The target is Stress-response A/B barrel domain-containing protein, from Streptophytina.

Target sequence: MLPALARPETIKHVVLLKFKDELTAEKIQQLIDDYAALPAKIDVMKGFEWGTDVSTENLHQGYTHAFISTFDSKEGRDAYVVHEVHQEYAGVLIANIEKICVFDYSPTVVPIPVKSS

Starting nanobody binder, numbered sequentially along the chain: EVQLVESGGGVVQPGGSLRLSCAASGFTRPFLMMYWYRQAAGIERELIARIIGKSDAYYVDSVKGRFTISRDNSENTMYLQMNSLRAEDTGLYYCAKSPYLSDDPKYLIWGQGTLVTVSS

The two are predicted to dock like this:
Amino acid sequence: MLPALARPETIKHVVLLKFKDELTAEKIQQLIDDYAALPAKIDVMKGFEWGTDVSTENLHQGYTHAFISTFDSKEGRDAYVVHEVHQEYAGVLIANIEKICVFDYSPTVVPIPVKSS
Amino acid sequence: EVQLVESGGGVVQPGGSLRLSCAASGFTRPFLMMYWYRQAAGIERELIARIIGKSDAYYVDSVKGRFTISRDNSENTMYLQMNSLRAEDTGLYYCAKSPYLSDDPKYLIWGQGTLVTVSS
Repeated sequence: MLPALARPETIKHVVLLKFKDELTAEKIQQLIDDYAALPAKIDVMKGFEWGTDVSTENLHQGYTHAFISTFDSKEGRDAYVVHEVHQEYAGVLIANIEKICVFDYSPTVVPIPVKSS
Repeated sequence: EVQLVESGGGVVQPGGSLRLSCAASGFTRPFLMMYWYRQAAGIERELIARIIGKSDAYYVDSVKGRFTISRDNSENTMYLQMNSLRAEDTGLYYCAKSPYLSDDPKYLIWGQGTLVTVSS
């Protein structure tokens, strides 16, 4: 029996949040820029993206922003959680948000069929 | 050494109120997550309330509407206001805090507990 290809246990760390209403647009942008600067300072962060809600179903539950960090393993995600730079940033972030939802998952990749050419 | 000290426990009649406090000392970092747990005789310690930041609070159904968790940002002191107390609220109440944004029990720092007795 041939061994199956091992898949890395990639972790997507999803953060949905709403910033406090009293924040200026300038302060919000600074918080986002500081979040986006973490991957350069924290080696285990292998991917990072963010965006604002553009849904049309009115099911966003009041969350306005999404941030997705990618780690190669649960161990990498755990190292991020206790990393000094993250801990300091997280303290600043949670002082400036109204609410937060965090959801971590390991992706199941579903192949998308390619049309024959 | 980080130490958490609960206070405010005591004996109270059904329908009464108590306010618990949890003070921290010896810490070098702010705490990001703060919790109240309780333990009745013969039962595992159970989460009853959690706060993230100043006002993002969660409560289990059995205390919702009766208990209020809060914190003093400048002192890292956490409170639990307990109203409309019932006999089933009797137990040892523990403060727990984490310097990390994580609910993993291995990061929790625990207090020694303060006893609440609700009896007529």

All structures and outcomes here are computed rather than measured, so real binding may differ.

What does R29L/Y100I/Y107P do to the starting binder, our first baseline?

Prediction: The modelled interface deteriorates sharply. In the baseline, binder Arg29 in CDR1 rests against target Gln87. In CDR3, Tyr100 covers target Val81, Val82 and Gln87, while Tyr107 meets target Val82. The mutant cannot be placed reliably, so the loss cannot be traced to a particular contact.

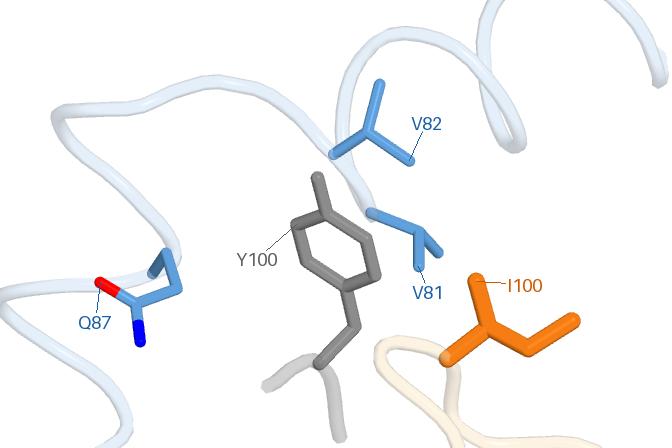
Y100I is overlaid on the baseline pose, with the old side chain gray, the new one orange, and target Val81, Val82 and Gln87 blue. Each close-up shows one of several predicted models, with close polar atoms joined by dashes; a bond that most other predictions lack is treated as absent in the text.

How does R29F/Y100T compare with the baseline?

Prediction: This mutant is predicted to bind far more weakly. The binder gains a ring at position 29 but trades the one lying on the target's valines for a small, polar threonine. Reduced nonpolar coverage may contribute, though no dependable pose emerges to show it.

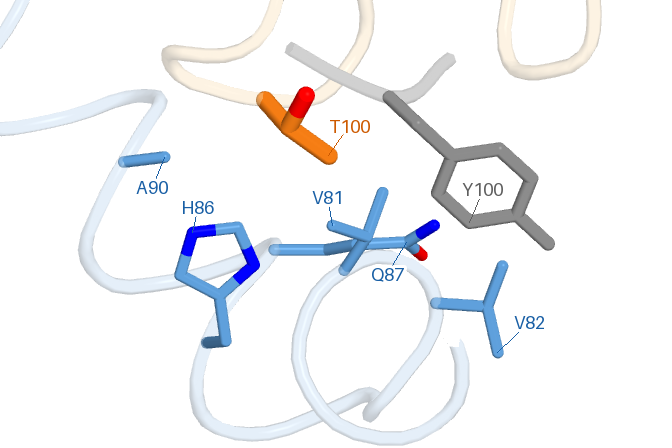
Y100T is shown with target Val81, Val82, His86, Gln87 and Ala90.

What happens with R29K/Y100V?

Prediction: Much worse binding is expected. Lysine preserves the positive charge at binder position 29, and valine keeps position 100 hydrophobic, with less reach than tyrosine. Both replace side chains that touched target Gln87, but the new contacts are uncertain.

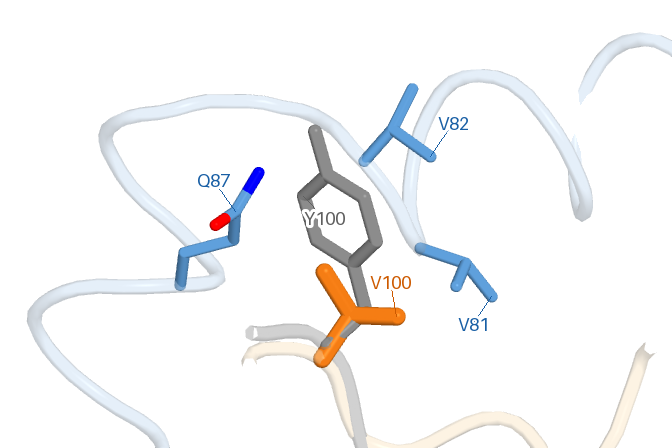
Y100V appears beside target Val81, Val82 and Gln87.

How does R29T/P99Y/Y100I fare?

Prediction: The modelled interface deteriorates. Binder Ile100 still lies against target Val81 and Val82 but misses Gln87. Binder Thr29 has no stable partner, and Tyr99 only grazes target Gln87, to which the Pro99 backbone was hydrogen-bonded. Binder Leu32 also loses target Ile94. A looser hold around the target glutamine plausibly contributes.

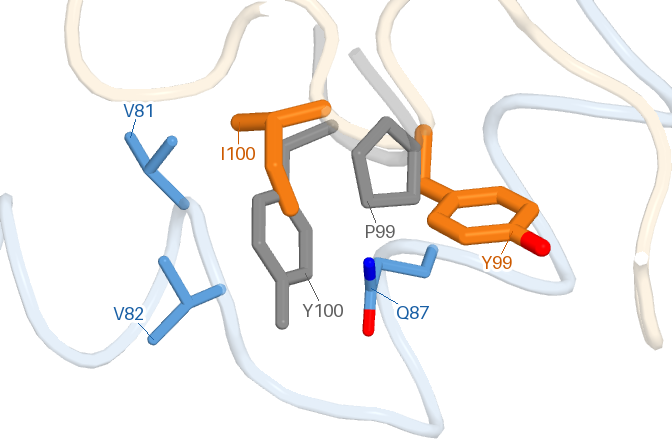
P99Y/Y100I is drawn with target Val81, Val82 and Gln87.

What is the effect of R29K/Y100T?

Prediction: The mutant is predicted to bind far worse, and its position on the target is unresolved. Binder Thr100 has now fared poorly alongside both phenylalanine and lysine at position 29. This suggests, without isolating it, that threonine is a poor substitute for tyrosine on the target's valines.

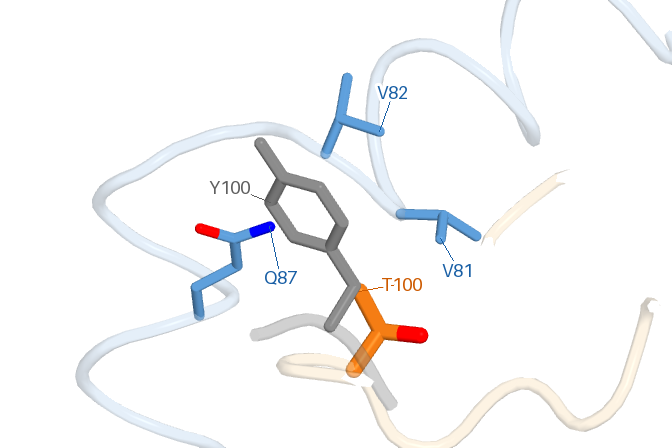
Y100T is seen next to target Val81, Val82 and Gln87.

What follows from L32D/Y100N?

Prediction: Predicted binding becomes much weaker. Binder Leu32, in CDR1, normally sits on target Ala90 and Ile94, so these edits put a charge and a polar amide where nonpolar surfaces met. Burying such groups is probably costly, although there is no reliable complex to inspect.

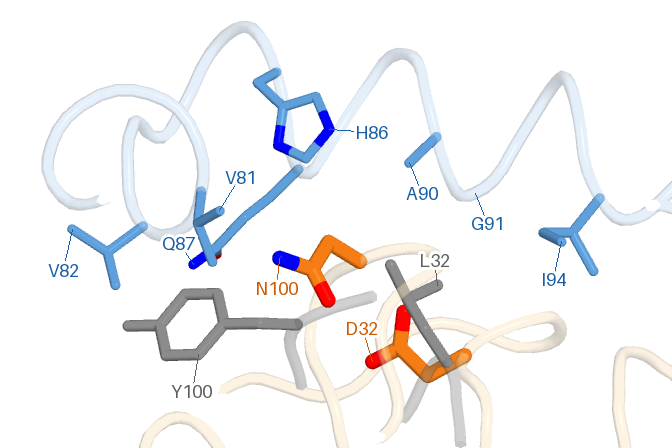
L32D/Y100N is shown with target residues including Val81, Val82, Ala90 and Ile94.

Where does R29N/L32S/G53Y stand?

Prediction: The modelled interface deteriorates severely, leaving no well-defined pose. Serine shortens the binder side chain that met target Ala90 and Ile94. Tyrosine adds bulk in CDR2, where Gly53 only brushed target Ile94. Lost packing, crowding or the removal of binder Arg29 could each matter.

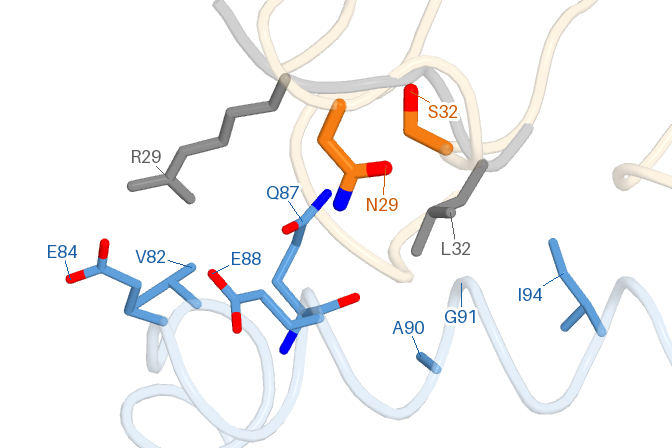
R29N/L32S is overlaid on the baseline pose near target Glu84, Gln87, Ala90 and Ile94.

How does the binder respond to R29S/L32Y/Y100F?

Prediction: It is predicted to bind much more weakly. Phenylalanine keeps the ring at binder position 100, but position 29 shrinks and position 32 must fit a larger side chain against target Ala90 and Ile94. The new contacts are unclear, though keeping the ring is evidently insufficient in this combination.

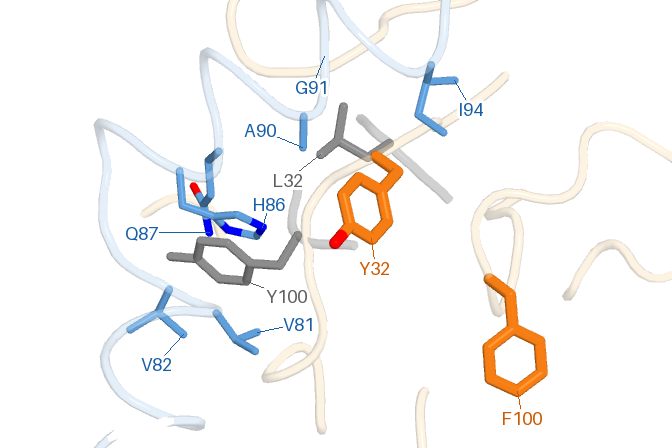
L32Y/Y100F appears with target Val81, Val82, Gln87, Ala90 and Ile94.

What about R29L/P30S/D56Y?

Prediction: Far worse binding is predicted. Besides replacing binder Arg29, this mutant alters light contacts made by Pro30 with target Gln87 and by Asp56 with the target strand from Glu98 to Ile100. Losing proline might loosen CDR1, but without a trustworthy pose the cause stays open.

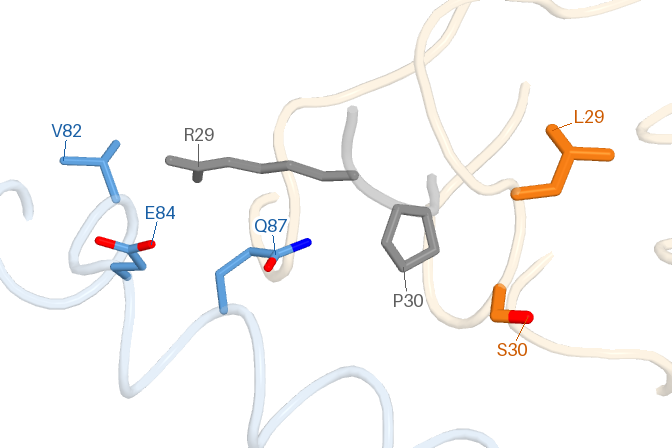
R29L/P30S is laid onto the baseline pose beside target Val82, Glu84 and Gln87.

What does K106D/Y107R do in CDR3?

Prediction: The modelled interface deteriorates greatly. Binder Lys106 had no lasting target contact, whereas Tyr107 leaned on target Val82. A charged arginine may suit that valine poorly, but the neighbouring charge reversal could also disturb the loop. The mutant's placement is too uncertain to tell.

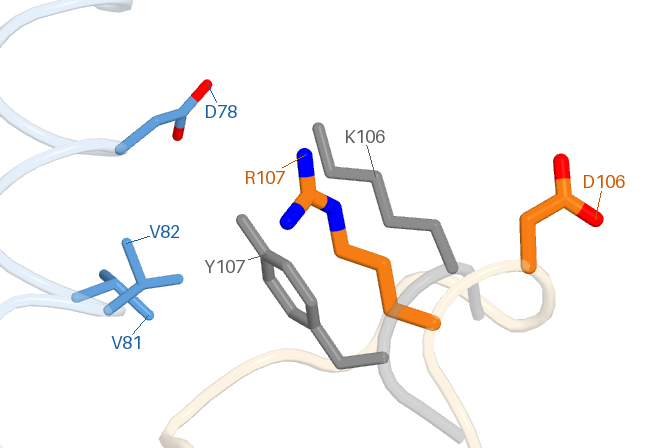
K106D/Y107R is superimposed on the baseline pose with target Asp78, Val81 and Val82.

How does L32I/D56S/L101R turn out?

Prediction: This mutant is predicted to bind far more weakly, with no settled pose. Binder Leu101 shared target Ala90 and Ile94 with binder Leu32. Arginine would bring a charge to that nonpolar patch, a plausible penalty that cannot be separated from the other edits.

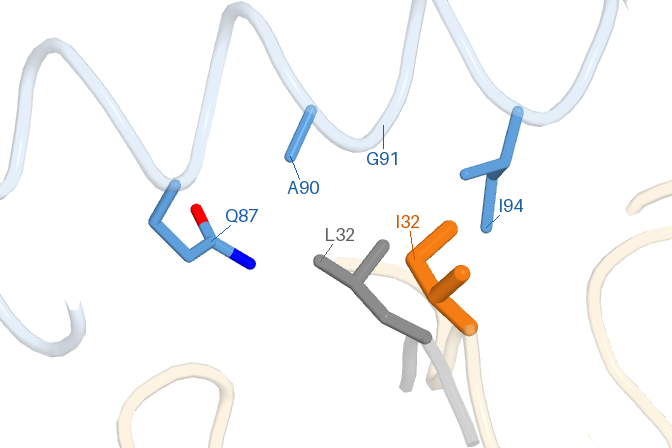
L32I is overlaid on the baseline pose near target Gln87, Ala90, Gly91 and Ile94.

What comes of R29K/L108K?

Prediction: The mutant is predicted to bind better than the starting binder and becomes the baseline. Binder Lys29 rests on target Gln87 as arginine did, and CDR3 position 108 has no consistent target contact before or after. These contacts do not explain the gain.

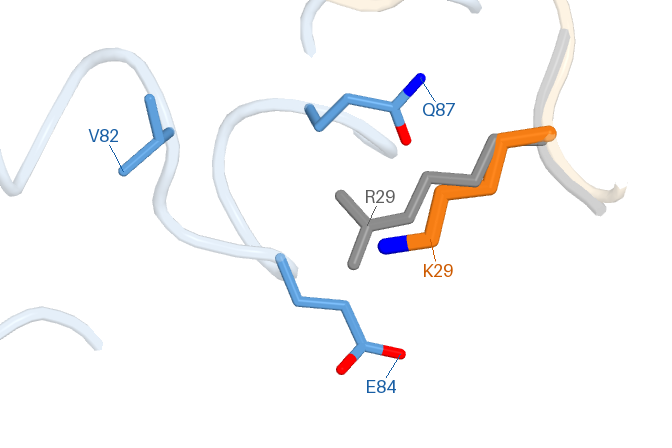
R29K is shown beside target Val82, Glu84 and Gln87.

What does K54D/P99L/Y100V do to this new baseline?

Prediction: The modelled interface improves, and all three edits carry forward. In CDR2, Asp54 forms a salt bridge with target Lys20, where Lys54 had no steady partner, and binder Ser55 settles against target Glu98. Binder Val100 meets target Val81 and Val82, whereas the baseline's tyrosine met Val82 and Gln87. Backbone hydrogen bonds from binder positions 30 and 99 to target Gln87 are lost. The new charge pair may outweigh these losses, which could explain why valine is tolerated here but fared poorly in R29K/Y100V.

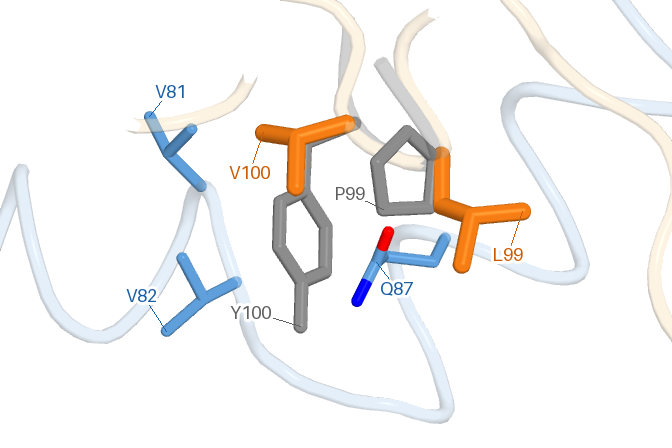
P99L/Y100V is drawn against target Val81, Val82 and Gln87.

How does G53M/V100Y/L101M compare?

Prediction: Much weaker binding is predicted, so the baseline stays. Tyrosine returns to binder position 100, while methionines replace Gly53, which skimmed target Ile94, and Leu101, which pressed against it. No reliable pose results. As with G53Y, added bulk at position 53 is a suspect, though this mutant alone cannot establish that.

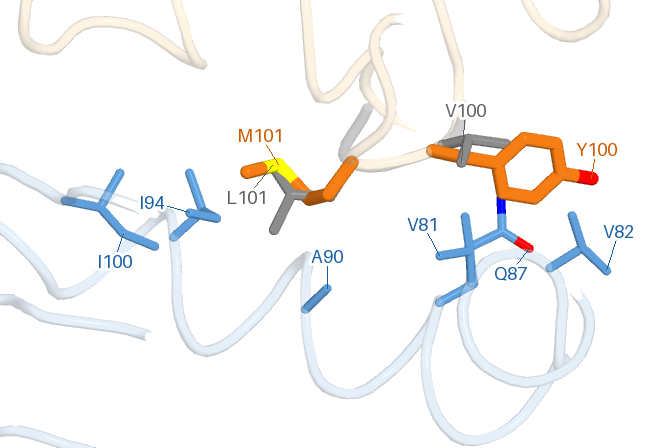
V100Y/L101M appears with target Val81, Val82, Gln87, Ala90, Ile94 and Ile100.

What results from K29R/L99A/L101F?

Prediction: The mutant is predicted to bind worse and is not kept. Binder Arg29 turns a faint contact with target Glu84 into a salt bridge and reaches Gln87, which binder Ala99, like leucine, only grazes. Binder Phe101 keeps target Ile94 and adds target Ile100, while binder Leu32 gains target Gly91. Binder Ser55 trades its packing for hydrogen bonds to the backbone of target Ile97 and Glu98, and binder Val100 loses target Val81. Given the gains, the contacts do not readily explain the decline.

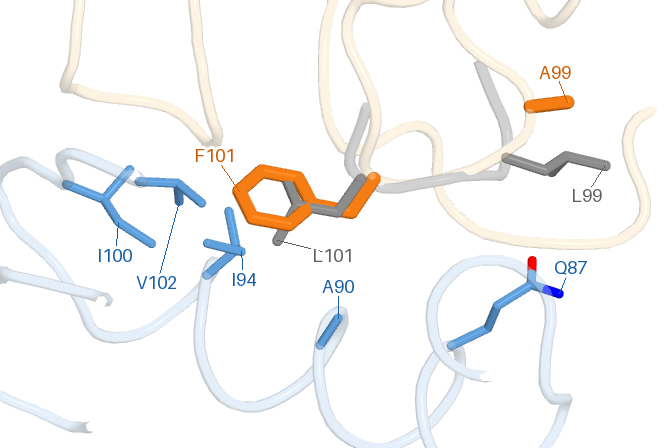
L99A/L101F is shown with target Gln87, Ala90, Ile94, Ile100 and Val102.

What happens with V100Y/L101M?

Prediction: This mutant is predicted to bind more tightly and becomes the baseline. Binder Tyr100 keeps valine's contacts with target Val81 and Val82 and extends to Gln87, which regains its hydrogen bond with the binder's Pro30 backbone. Binder Met101 only brushes target Val81, His86, Ala90 and Ile94, where leucine lay firmly on Ile94. Tyrosine's reach may account for the gain, but the two edits are not separated. G53M is isolated, however: it alone distinguishes this mutant from the far poorer G53M/V100Y/L101M, suggesting that the site needs glycine's small size or flexibility.

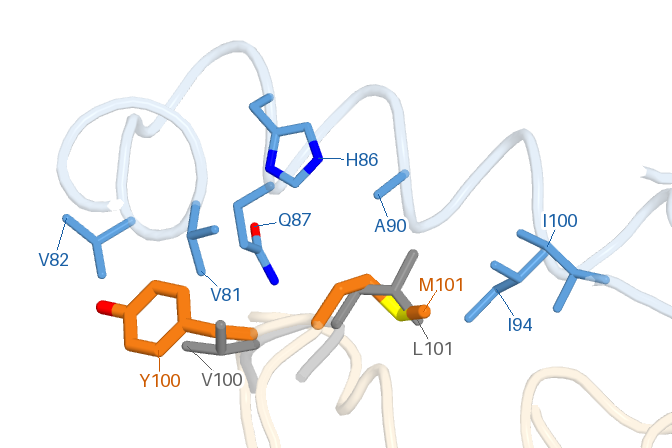
V100Y/L101M is seen among target Val81, Val82, His86, Gln87, Ala90 and Ile94.

The best design overall carries R29K/K54D/P99L/L101M/L108K. It is predicted to bind far better than the start, with a confidently modelled interface.

Final sequence: EVQLVESGGGVVQPGGSLRLSCAASGFTKPFLMMYWYRQAAGIERELIARIIGDSDAYYVDSVKGRFTISRDNSENTMYLQMNSLRAEDTGLYYCAKSLYMSDDPKYKIWGQGTLVTVSS

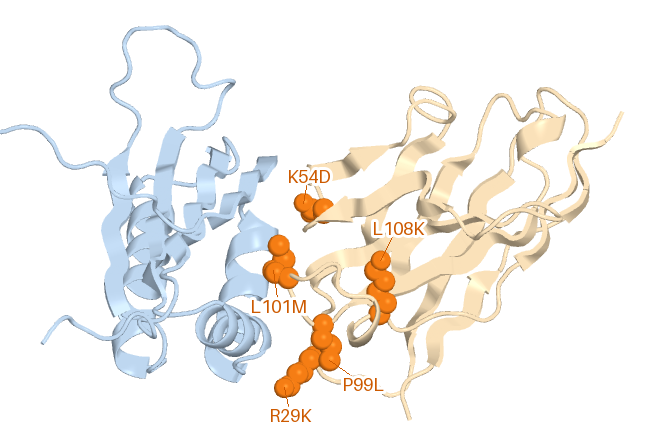
The whole final complex shows the target in pale blue and the binder in pale orange, with side chains that differ from the start as orange spheres.

The predictions favor a binder that covers the target's nonpolar helical surface. Binder Tyr100 spans target Val81, Val82 and Gln87, with binder Tyr107 also on Val82, although valine can serve at position 100 in some combinations. Aliphatic side chains suit the adjoining patch, where binder Leu32 meets target Ala90 and Ile94, and binder Ile52 meets target Ile94 and Ile100. Leucine or methionine is accommodated at binder position 101.

Polar contacts complete the modelled interface. Target Gln87 lies against binder Lys29 and hydrogen-bonds with the backbones of binder Pro30 and Leu99. In CDR2, an acidic residue at position 54 pairs with target Lys20, Ser55 rests on target Glu98, and Asp56 touches target Lys99 and hydrogen-bonds to the backbone of target Ile100.

The predictions most clearly disfavor bulk in place of binder Gly53. On weaker evidence, from combined edits, they also disfavor small polar residues at binder positions 32 and 100, a charge at 32 or 101, and the loss of Tyr107.